Side-chain replacements in a nanobody against a mycobacterial antitoxin domain

The target is an antitoxin Xre/MbcA/ParS-like toxin-binding domain-containing protein from Mycobacteriaceae, and the sequence here may be one domain of it. The site is a largely nonpolar helical surface, bordered by a short strand and a few polar side chains.

Target sequence: MLVFPTFQVAADDTLLPGLGRIVATLARGTADSWQIALWMRTSSDQLHGRTPHEALQQGRSDAVERLAAQTATRWRSH

Starting nanobody (VHH): QVQLVESGGGLVQAGASLRLSCAASGSLLGFSGSSIGWYRQAPGKQRELVAAIRLGSGSTNYADSVKGRFTISRDRAKNMVYLQMNSLKPEDTAVYYCNFELRIGEYTLYSWGQGTQVTVSS

Predicted structure:
Amino acid sequence: MLVFPTFQVAADDTLLPGLGRIVATLARGTADSWQIALWMRTSSDQLHGRTPHEALQQGRSDAVERLAAQTATRWRSH
Amino acid sequence: QVQLVESGGGLVQAGASLRLSCAASGSLLGFSGSSIGWYRQAPGKQRELVAAIRLGSGSTNYADSVKGRFTISRDRAKNMVYLQMNSLKPEDTAVYYCNFELRIGEYTLYSWGQGTQVTVSS
């Protein structure tokens, strides 16, 4: 049930479309917010050398979501 | 994500009490860095923080204008957050919004409820 639009505010003064979805996906594999924060700033070959932060800024939320889903699975697998 | 539904608003006389409820649901409620708060917005004014509770520690925070009169609390089992408003004044008239906030390092995620009207007549 969604009764009011969710909006995102990045601490670095940028709006990151899709961040809430990405965090919800990663939360399937961790409850550690620092692990998520580090992940957002860690570059990936799957994102062509971009961090998830940079990729979201560039509108690549589907690619970031795919990486997030894979990451959450790895985090659950120990 | 987190969904929030407010209830309990209404029209009351000055000096009366009212309890607002916020029903929260969603997967992100489990993070210890999360908080639920109440904001209010009167006509012609900016939305302002009234009270907040951190879902992990239970720590509370209040605007100076409501300290001693309002109490925020949580029923963890029902995922409900309440705002008990005592000694209401006409100045408390506003739409009251429930808000979820989750801090993740440098990022802050927000979610807002629909709002519930509180009107305090003199």
């Amino acid at each position: 049930m969604l009764v009011f639009p969710t909006f995102q505010v990045a601490a670095d003064d940028t709006l990151l479309p899709g961040l809430g979805r990405i965090v919800a996906t990663l939360a399937r594999g961790t409850a550690d917010s620092w692990q998520i924060a580090l992940w957002m700033r860690t570059s990936s070959d799957q994102l062509h050398g971009r961090t998830p932060h940079e990729a979201l800024q560039q509108g690549r939320s589907d690619a970031v979501e795919r990486l997030a889903a894979q990451t959450a699975t790895r985090w659950r697998s120990h | 994500q987190v969904q929030l539904v407010e209830s309990g608003g209404g029209l009351v006389q000055a000096g009366a009490s009212l309890r607002l409820s916020c029903a929260a649901s969603g997967s992100l409620l489990g993070f210890s860095g999360s908080s639920i708060g109440w904001y209010r917005q009167a006509p012609g004014k900016q939305r302002e923080l009234v009270a907040a509770i951190r879902l992990g520690s239970g720590s509370t925070n209040y605007a100076d204008s409501v300290k001693g009169r309002f109490t925020i609390s949580r029923d963890r089992a029902k995922n409900m957050v309440y705002l008990q408003m005592n000694s209401l004044k006409p100045e408390d008239t506003a739409v009251y919004y429930c808000n979820f906030e989750l801090r993740i390092g440098e990022y802050t995620l927000y979610s807002w409820g629909q709002g519930t009207q509180v009107t305090v007549s003199s």

Nothing here is measured: both the structures and the effects on binding are computed predictions. Residues are numbered sequentially along each chain, without an antibody scheme.

The binder initially meets the target mainly through CDR1, with Leu28 and Phe31, and CDR3, with Ile104 and Glu106 through Leu109. Each round makes replacements in the current lead, the best design so far, and is compared with it.

1. Does Phe31Tyr + Tyr107Asn + Tyr110Phe weaken the interaction with the target? Result: Yes, the predicted interaction is far weaker, and the starting design stays. In that design, Phe31 rests against target Ala27, Ala31, Ser33 and Ile36, while Tyr110 grazes target Val9. Tyr107 lies against target Leu16, Leu19, Met40 and His53 and hydrogen-bonds to the histidine. A short, polar asparagine probably cannot fill that space, but the variant has no reliable placement and the three effects cannot be separated.

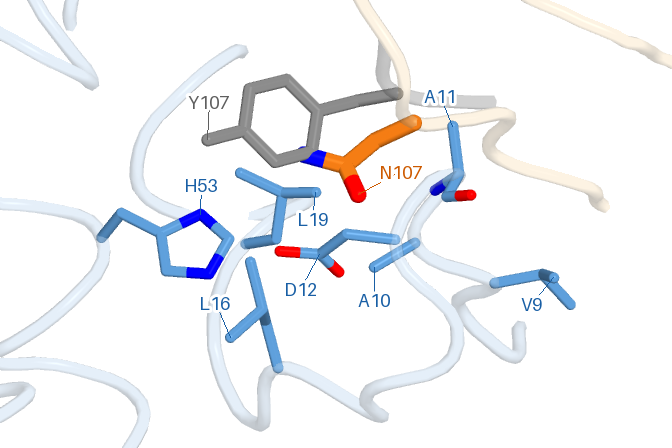
Tyr107Asn, laid onto the earlier pose, near target Leu16, Leu19 and His53, with the old side chain gray, the new one orange and target residues blue. In every panel, a dashed line is a polar contact in that particular model; some don't hold up in repeat predictions, and the text doesn't count them.

2. Briefly, what does Phe31Tyr alone do to binding? Result: It has essentially no predicted effect and is not kept. The pose shifts, yet tyrosine meets the same target residues as phenylalanine. The added hydroxyl appears tolerated, which points to the CDR3 replacements as the likelier trouble in round 1.

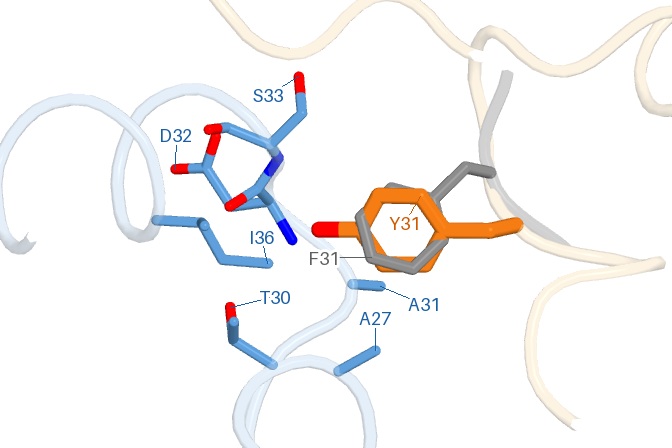
Phe31Tyr beside target Ala27, Ala31, Ser33 and Ile36.

3. How does Leu109His change binding? Result: It sharply erodes predicted binding and is dropped. Leu109 sits in CDR3 against target Leu19, Gly20 and Val23, and with histidine no dependable pose emerges. This nonpolar patch probably offers little to satisfy the nitrogens of a histidine ring.

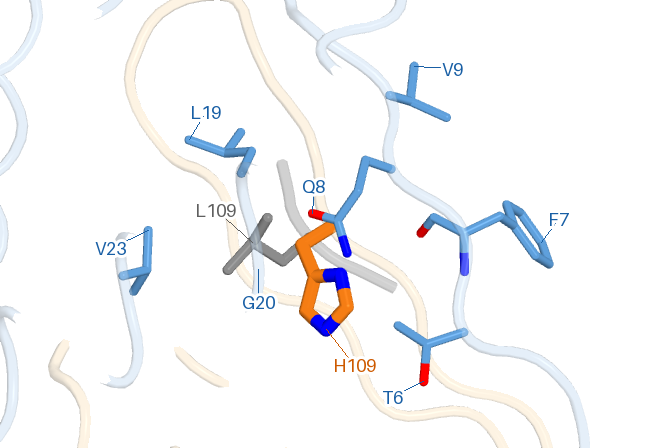
Leu109His, laid onto the earlier pose, near target Leu19, Gly20 and Val23.

4. What happens to affinity when Leu28Phe + Ile104Val + Glu106Val is introduced? Result: Predicted affinity falls steeply, so the current lead stands. There, Leu28 leans on target Val23, Ile104 fits against target Val23, Ser33, Ile36 and Ala37, and Glu106 forms a salt bridge with target Arg41. Valine cannot preserve that charge pair, which is one plausible cost, but the variant's placement is too uncertain to show what goes amiss.

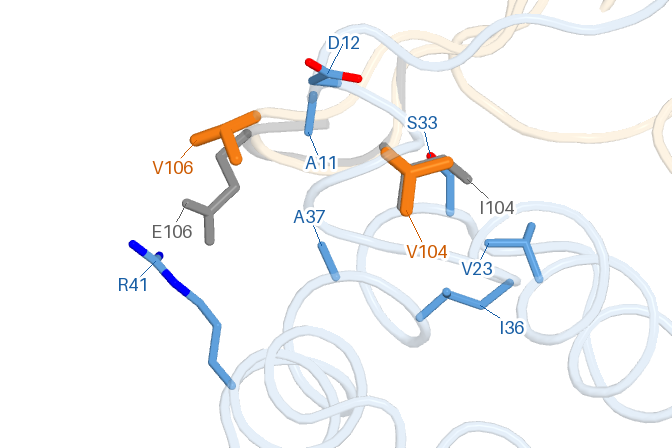
Ile104Val + Glu106Val with target Val23, Ile36, Ala37 and Arg41.

5. Were the binder to carry Tyr107Gly, how would it fare? Result: It is predicted to fare far worse, and tyrosine stays. Glycine has no side chain to cover target Leu16, Leu19 and Met40 or to reach target His53, and the binder no longer settles into a trustworthy pose. Extra backbone flexibility may add to the cost of losing the ring.

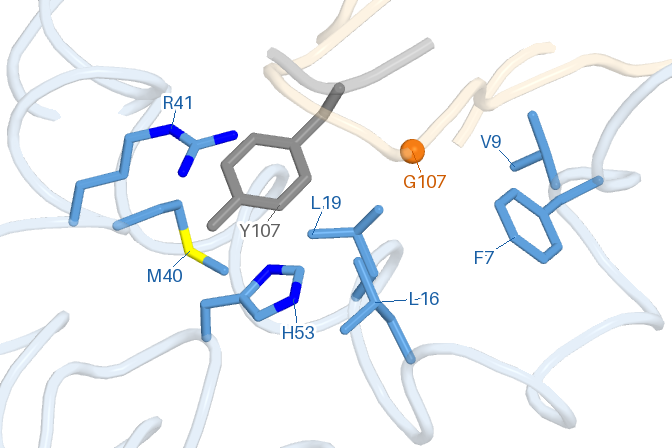
Tyr107Gly with target Leu16, Leu19, Met40 and His53.

6. Does Gly30Arg + Phe31Leu + Thr108Ile weaken the interaction? Result: No, the modelled interaction tightens, and this variant becomes the current lead. Gly30 has no lasting contact, whereas Arg30 hydrogen-bonds to the backbone of target Ala27. Leu31 keeps the packing against target Ala27, Ala31 and Ile36 but leaves target Ser33. The pose shifts, and binder Ser32 gains hydrogen bonds to target Ala31 and Ser33. In CDR3, Ile108 retains threonine's backbone pairing with target Val9 and extends it to target Phe7. The smaller leucine may let CDR1 settle closer, though the credit belongs to the whole set.

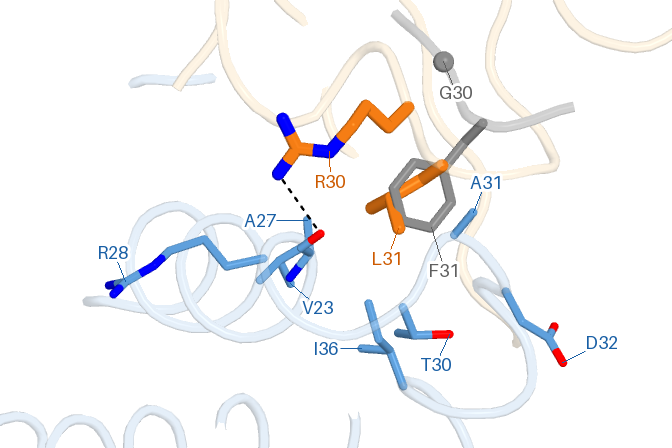
Gly30Arg + Phe31Leu near target Ala27, Ala31 and Ile36.

7. Briefly, what does Ile104Val do to binding? Result: The prediction is about the same, and isoleucine is retained. Valine, one carbon smaller, loses target Val23 but still meets target Ser33, Ile36 and Ala37. A branched nonpolar side chain of either size seems sufficient.

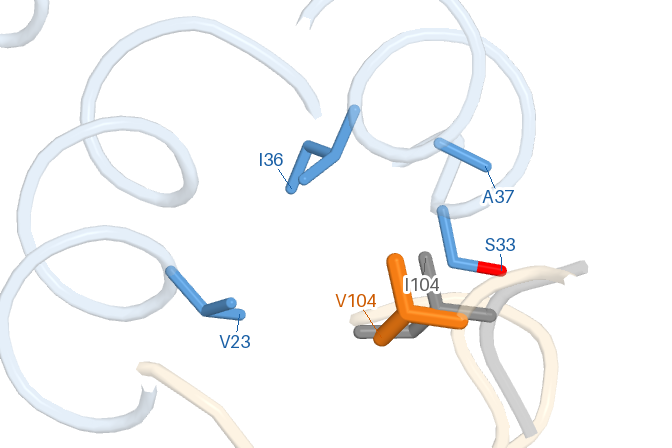
Ile104Val among target Val23, Ser33, Ile36 and Ala37.

8. How does Ser27Phe + Arg30Pro + Ser111Tyr change binding? Result: It severely erodes predicted binding and is set aside. In the current lead, Ser27 brushes target Ala24 and Ala27, and Ser111 has no consistent partner. Proline removes the arginine that bonds to target Ala27 and restricts the backbone, so it may distort CDR1. With no credible pose for the variant, that remains conjecture.

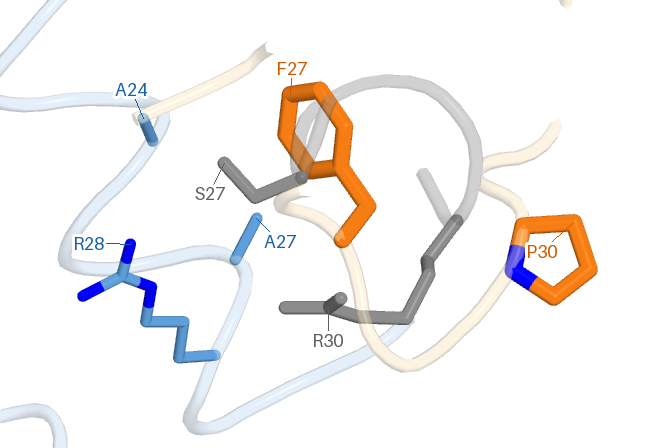
Ser27Phe + Arg30Pro beside target Ala24, Ala27 and Arg28.

9. What happens to affinity with Arg30Leu + Gly105Phe + Ser111Ile? Result: Computed affinity falls a long way, and none of these is kept. In a shifted pose, Phe105 lies against target Trp34 and Ala37, which glycine hardly reaches, while position 111 remains unengaged. Leu30 gives up the hydrogen bond to target Ala27 and merely skims target Ala31. Losing that bond, or glycine's freedom in CDR3, may outweigh the added packing.

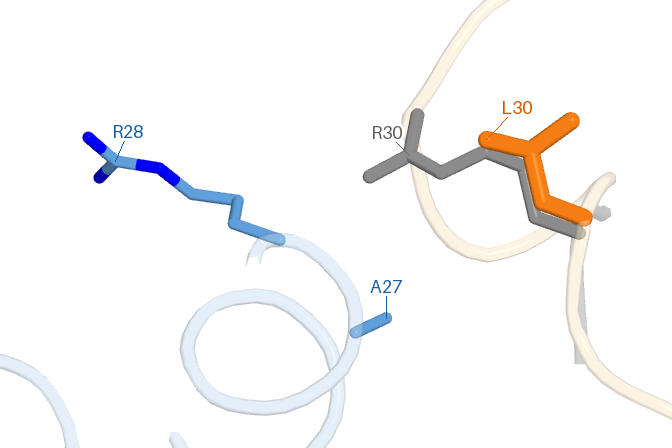
Arg30Leu near target Ala27 and Arg28.

10. Were the binder to carry Leu102Ser, how would it fare? Result: It is expected to be on par with the current lead, which stays. Leu102 in CDR3 only grazes target Val23, and serine makes no persistent contact, so there seems to be little to lose.

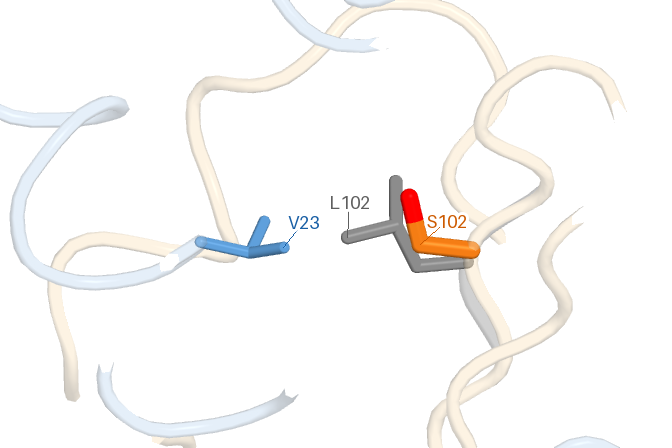
Leu102Ser with target Val23.

11. Does Leu28Glu weaken the interaction? Result: No, the predicted interaction tightens, and Glu28 joins the current lead. Like leucine, glutamate rests on target Val23 and Ala24, presumably through the nonpolar carbons below its charged tip. The pose shifts, and binder Ser27 now packs against target Ala27. No salt bridge appears for Glu28, so the contacts explain the gain only partly; CDR1 may simply sit better.

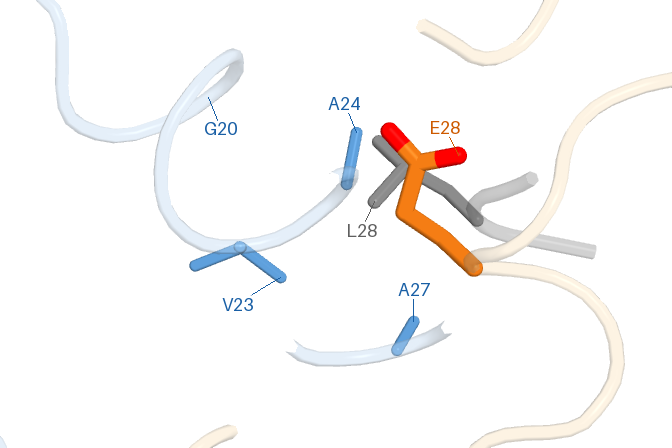
Leu28Glu beside target Gly20, Val23, Ala24 and Ala27.

12. Briefly, what does Ser27Phe + Glu28Phe + Arg30Gln do to binding? Result: It greatly impairs modelled binding and is discarded. Ser27 and Arg30 hydrogen-bond to the target backbone at Ala24 and Ala27, respectively, while their replacements make only glancing contact. Phe28 covers target Gly20 as well as Val23 and Ala24, and binder Arg103 gains a backbone hydrogen bond to target Ser33. These additions apparently cannot make up for the lost polar contacts of CDR1.

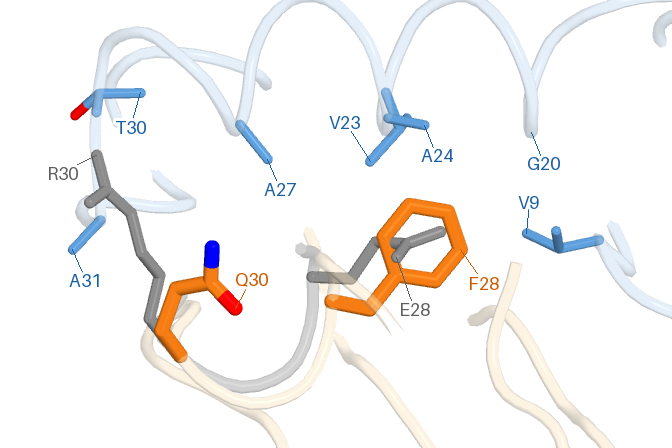
Glu28Phe + Arg30Gln near target Gly20, Val23, Ala24, Ala27 and Ala31.

13. How does Leu31Phe + Ser32His + Gly33Leu change binding? Result: It strongly erodes predicted binding, leaving the current lead in place. Phe31 adds contact with target Asp32 and Ser33, but His32 loses all of serine's hydrogen bonds to target Ala31 and Ser33. Leu33 also loses glycine's light touch on target Ser33. Together, the larger side chains probably keep this stretch of backbone from approaching the target.

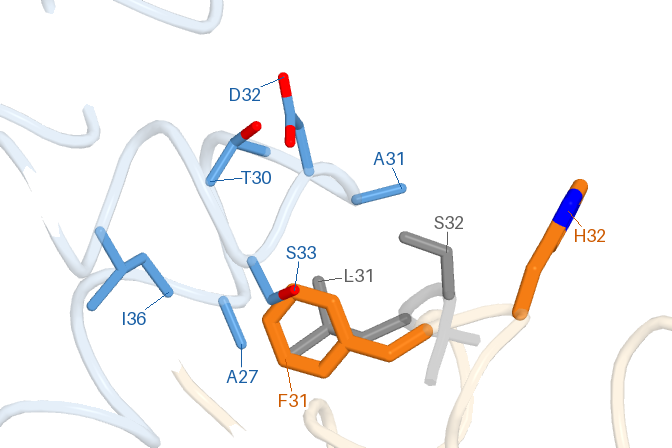
Leu31Phe + Ser32His near target Ala31, Asp32 and Ser33, with the old binder laid onto the new pose.

14. What happens to affinity when Ser111Tyr is introduced? Result: Predicted affinity holds steady, and serine stays. A faint contact with target Thr6 gives way to a faint one with target Gly20, as suits a peripheral position. This tolerance suggests that the loss in round 8 comes from CDR1.

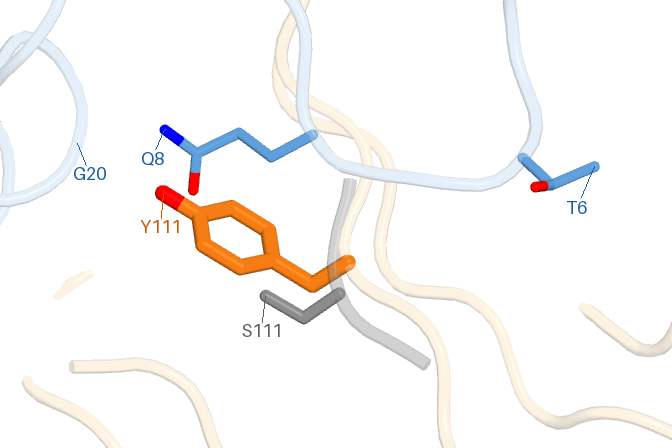
Ser111Tyr with target Thr6, Gln8 and Gly20.

15. Were the binder to carry Tyr107Phe, how would it fare? Result: It is predicted to do far worse and is not adopted. Phenylalanine keeps the ring and lacks only the hydroxyl, yet no reliable pose remains. The likely inference is that the hydrogen bond to target His53 matters, beyond the packing against target Leu16, Leu19 and Met40. Compare round 2, where the same chemical difference hardly registers at binder position 31.

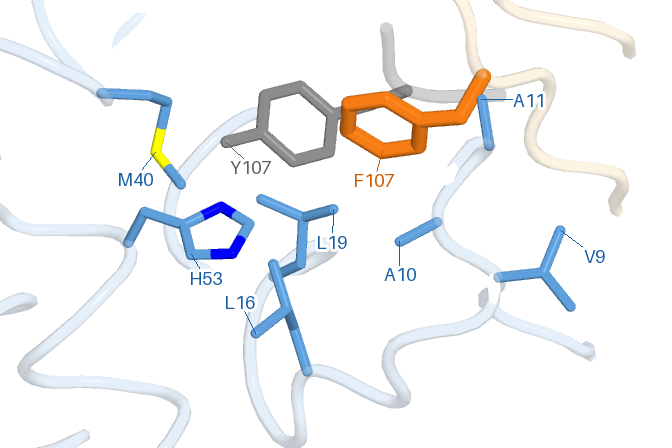
Tyr107Phe, laid onto the earlier pose, near target Leu16, Leu19, Met40 and His53.

16. Does Ser32Arg + Arg103Leu + Ile104Val weaken the interaction? Result: Yes, it weakens the computed interaction and is dropped. As the pose shifts, Arg32 keeps its backbone bonds to target Ala31 and Ser33 and gains packing and a salt bridge with target Asp32, but serine's side-chain bonds to target Ser33 disappear. Leu103 bonds through its backbone to that same residue, which Arg103 only brushes, and Val104 again loses target Val23. Since valine alone is tolerated in round 7, suspicion falls on the other replacements or on the combination. A new salt bridge does not guarantee a gain.

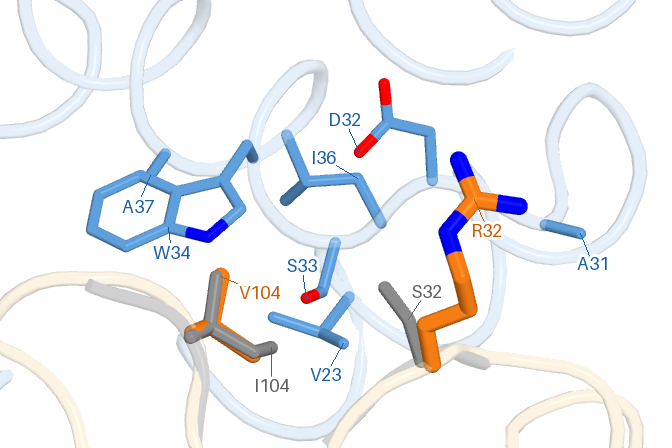
Ser32Arg + Ile104Val with target Val23, Ala31, Asp32, Ser33 and Ile36.

17. Briefly, what does Glu28Leu + Leu31Gly + Ile108Thr do to binding? Result: It heavily impairs predicted binding, and the current lead stands. Leu28 still meets target Val23 and Ala24, and position 108 only skims target Val9 with either side chain, though threonine also grazes target Ala10 and Ala11. Gly31, however, abandons target Ala27, Ala31 and Ile36. Binder Ser27 loses its hold on target Ala24 and Ala27, and Ser32 its backbone bond to target Ser33. Leu31 may brace the loop, although undoing Glu28 could contribute too.

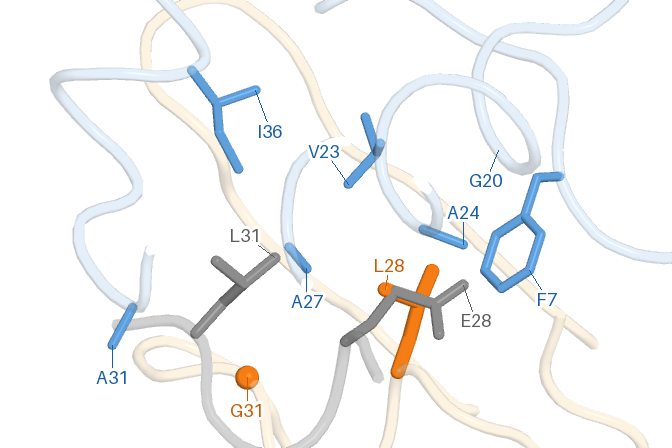
Glu28Leu + Leu31Gly near target Val23, Ala24, Ala27, Ala31 and Ile36.

18. How does Tyr107Gly change binding now that CDR1 is remodelled? Result: It again erodes predicted binding severely and is rejected. Gly107 keeps none of tyrosine's contacts with target Leu16, Leu19, Met40 and His53, and binder Ile104 loses its packing against target Ser33. The revised CDR1 apparently cannot stand in for this side chain.

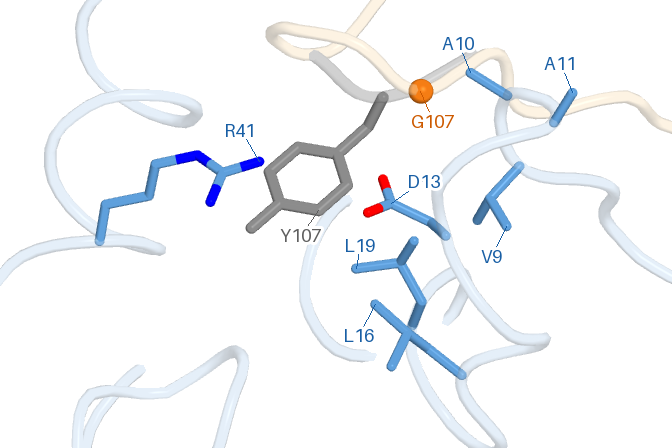
Tyr107Gly with target Val9, Leu16, Leu19 and Arg41.

The best design overall comes from round 11 and carries Leu28Glu + Gly30Arg + Phe31Leu + Thr108Ile. It is predicted to bind far better than the starting nanobody, with a confidently modelled interface.

Final sequence: QVQLVESGGGLVQAGASLRLSCAASGSELRLSGSSIGWYRQAPGKQRELVAAIRLGSGSTNYADSVKGRFTISRDRAKNMVYLQMNSLKPEDTAVYYCNFELRIGEYILYSWGQGTQVTVSS

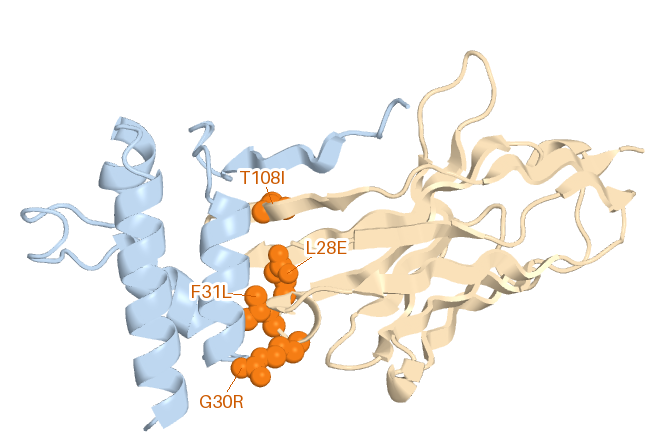
The whole final complex, with the target pale blue, the binder pale orange and side chains that differ from the start as orange spheres.

So what does this target want from a binder? In CDR3, the predictions most clearly favor tyrosine at 107, with its ring against target Leu16, Leu19 and Met40 and its hydroxyl available to target His53. They prefer nonpolar leucine to histidine at 109 and accept isoleucine or valine at 104. Glu106 pairs with target Arg41, and the backbone of Tyr110 with target Phe7, though neither position is tested alone, and nor is Ile108.

In CDR1, the predictions favor glutamate over leucine at 28. They also favor Ser27, Arg30, Leu31 and Ser32 as a group, with leucine filling a nonpolar patch while its neighbors hydrogen-bond to the target backbone. Binder positions 102 and 111 appear more forgiving. The changes to avoid, on this computed evidence, are removing the ring or hydroxyl of Tyr107, putting histidine at 109, and combinations that crowd CDR1, strip the side chain from position 31 or trade the loop's hydrogen bonds for bulk.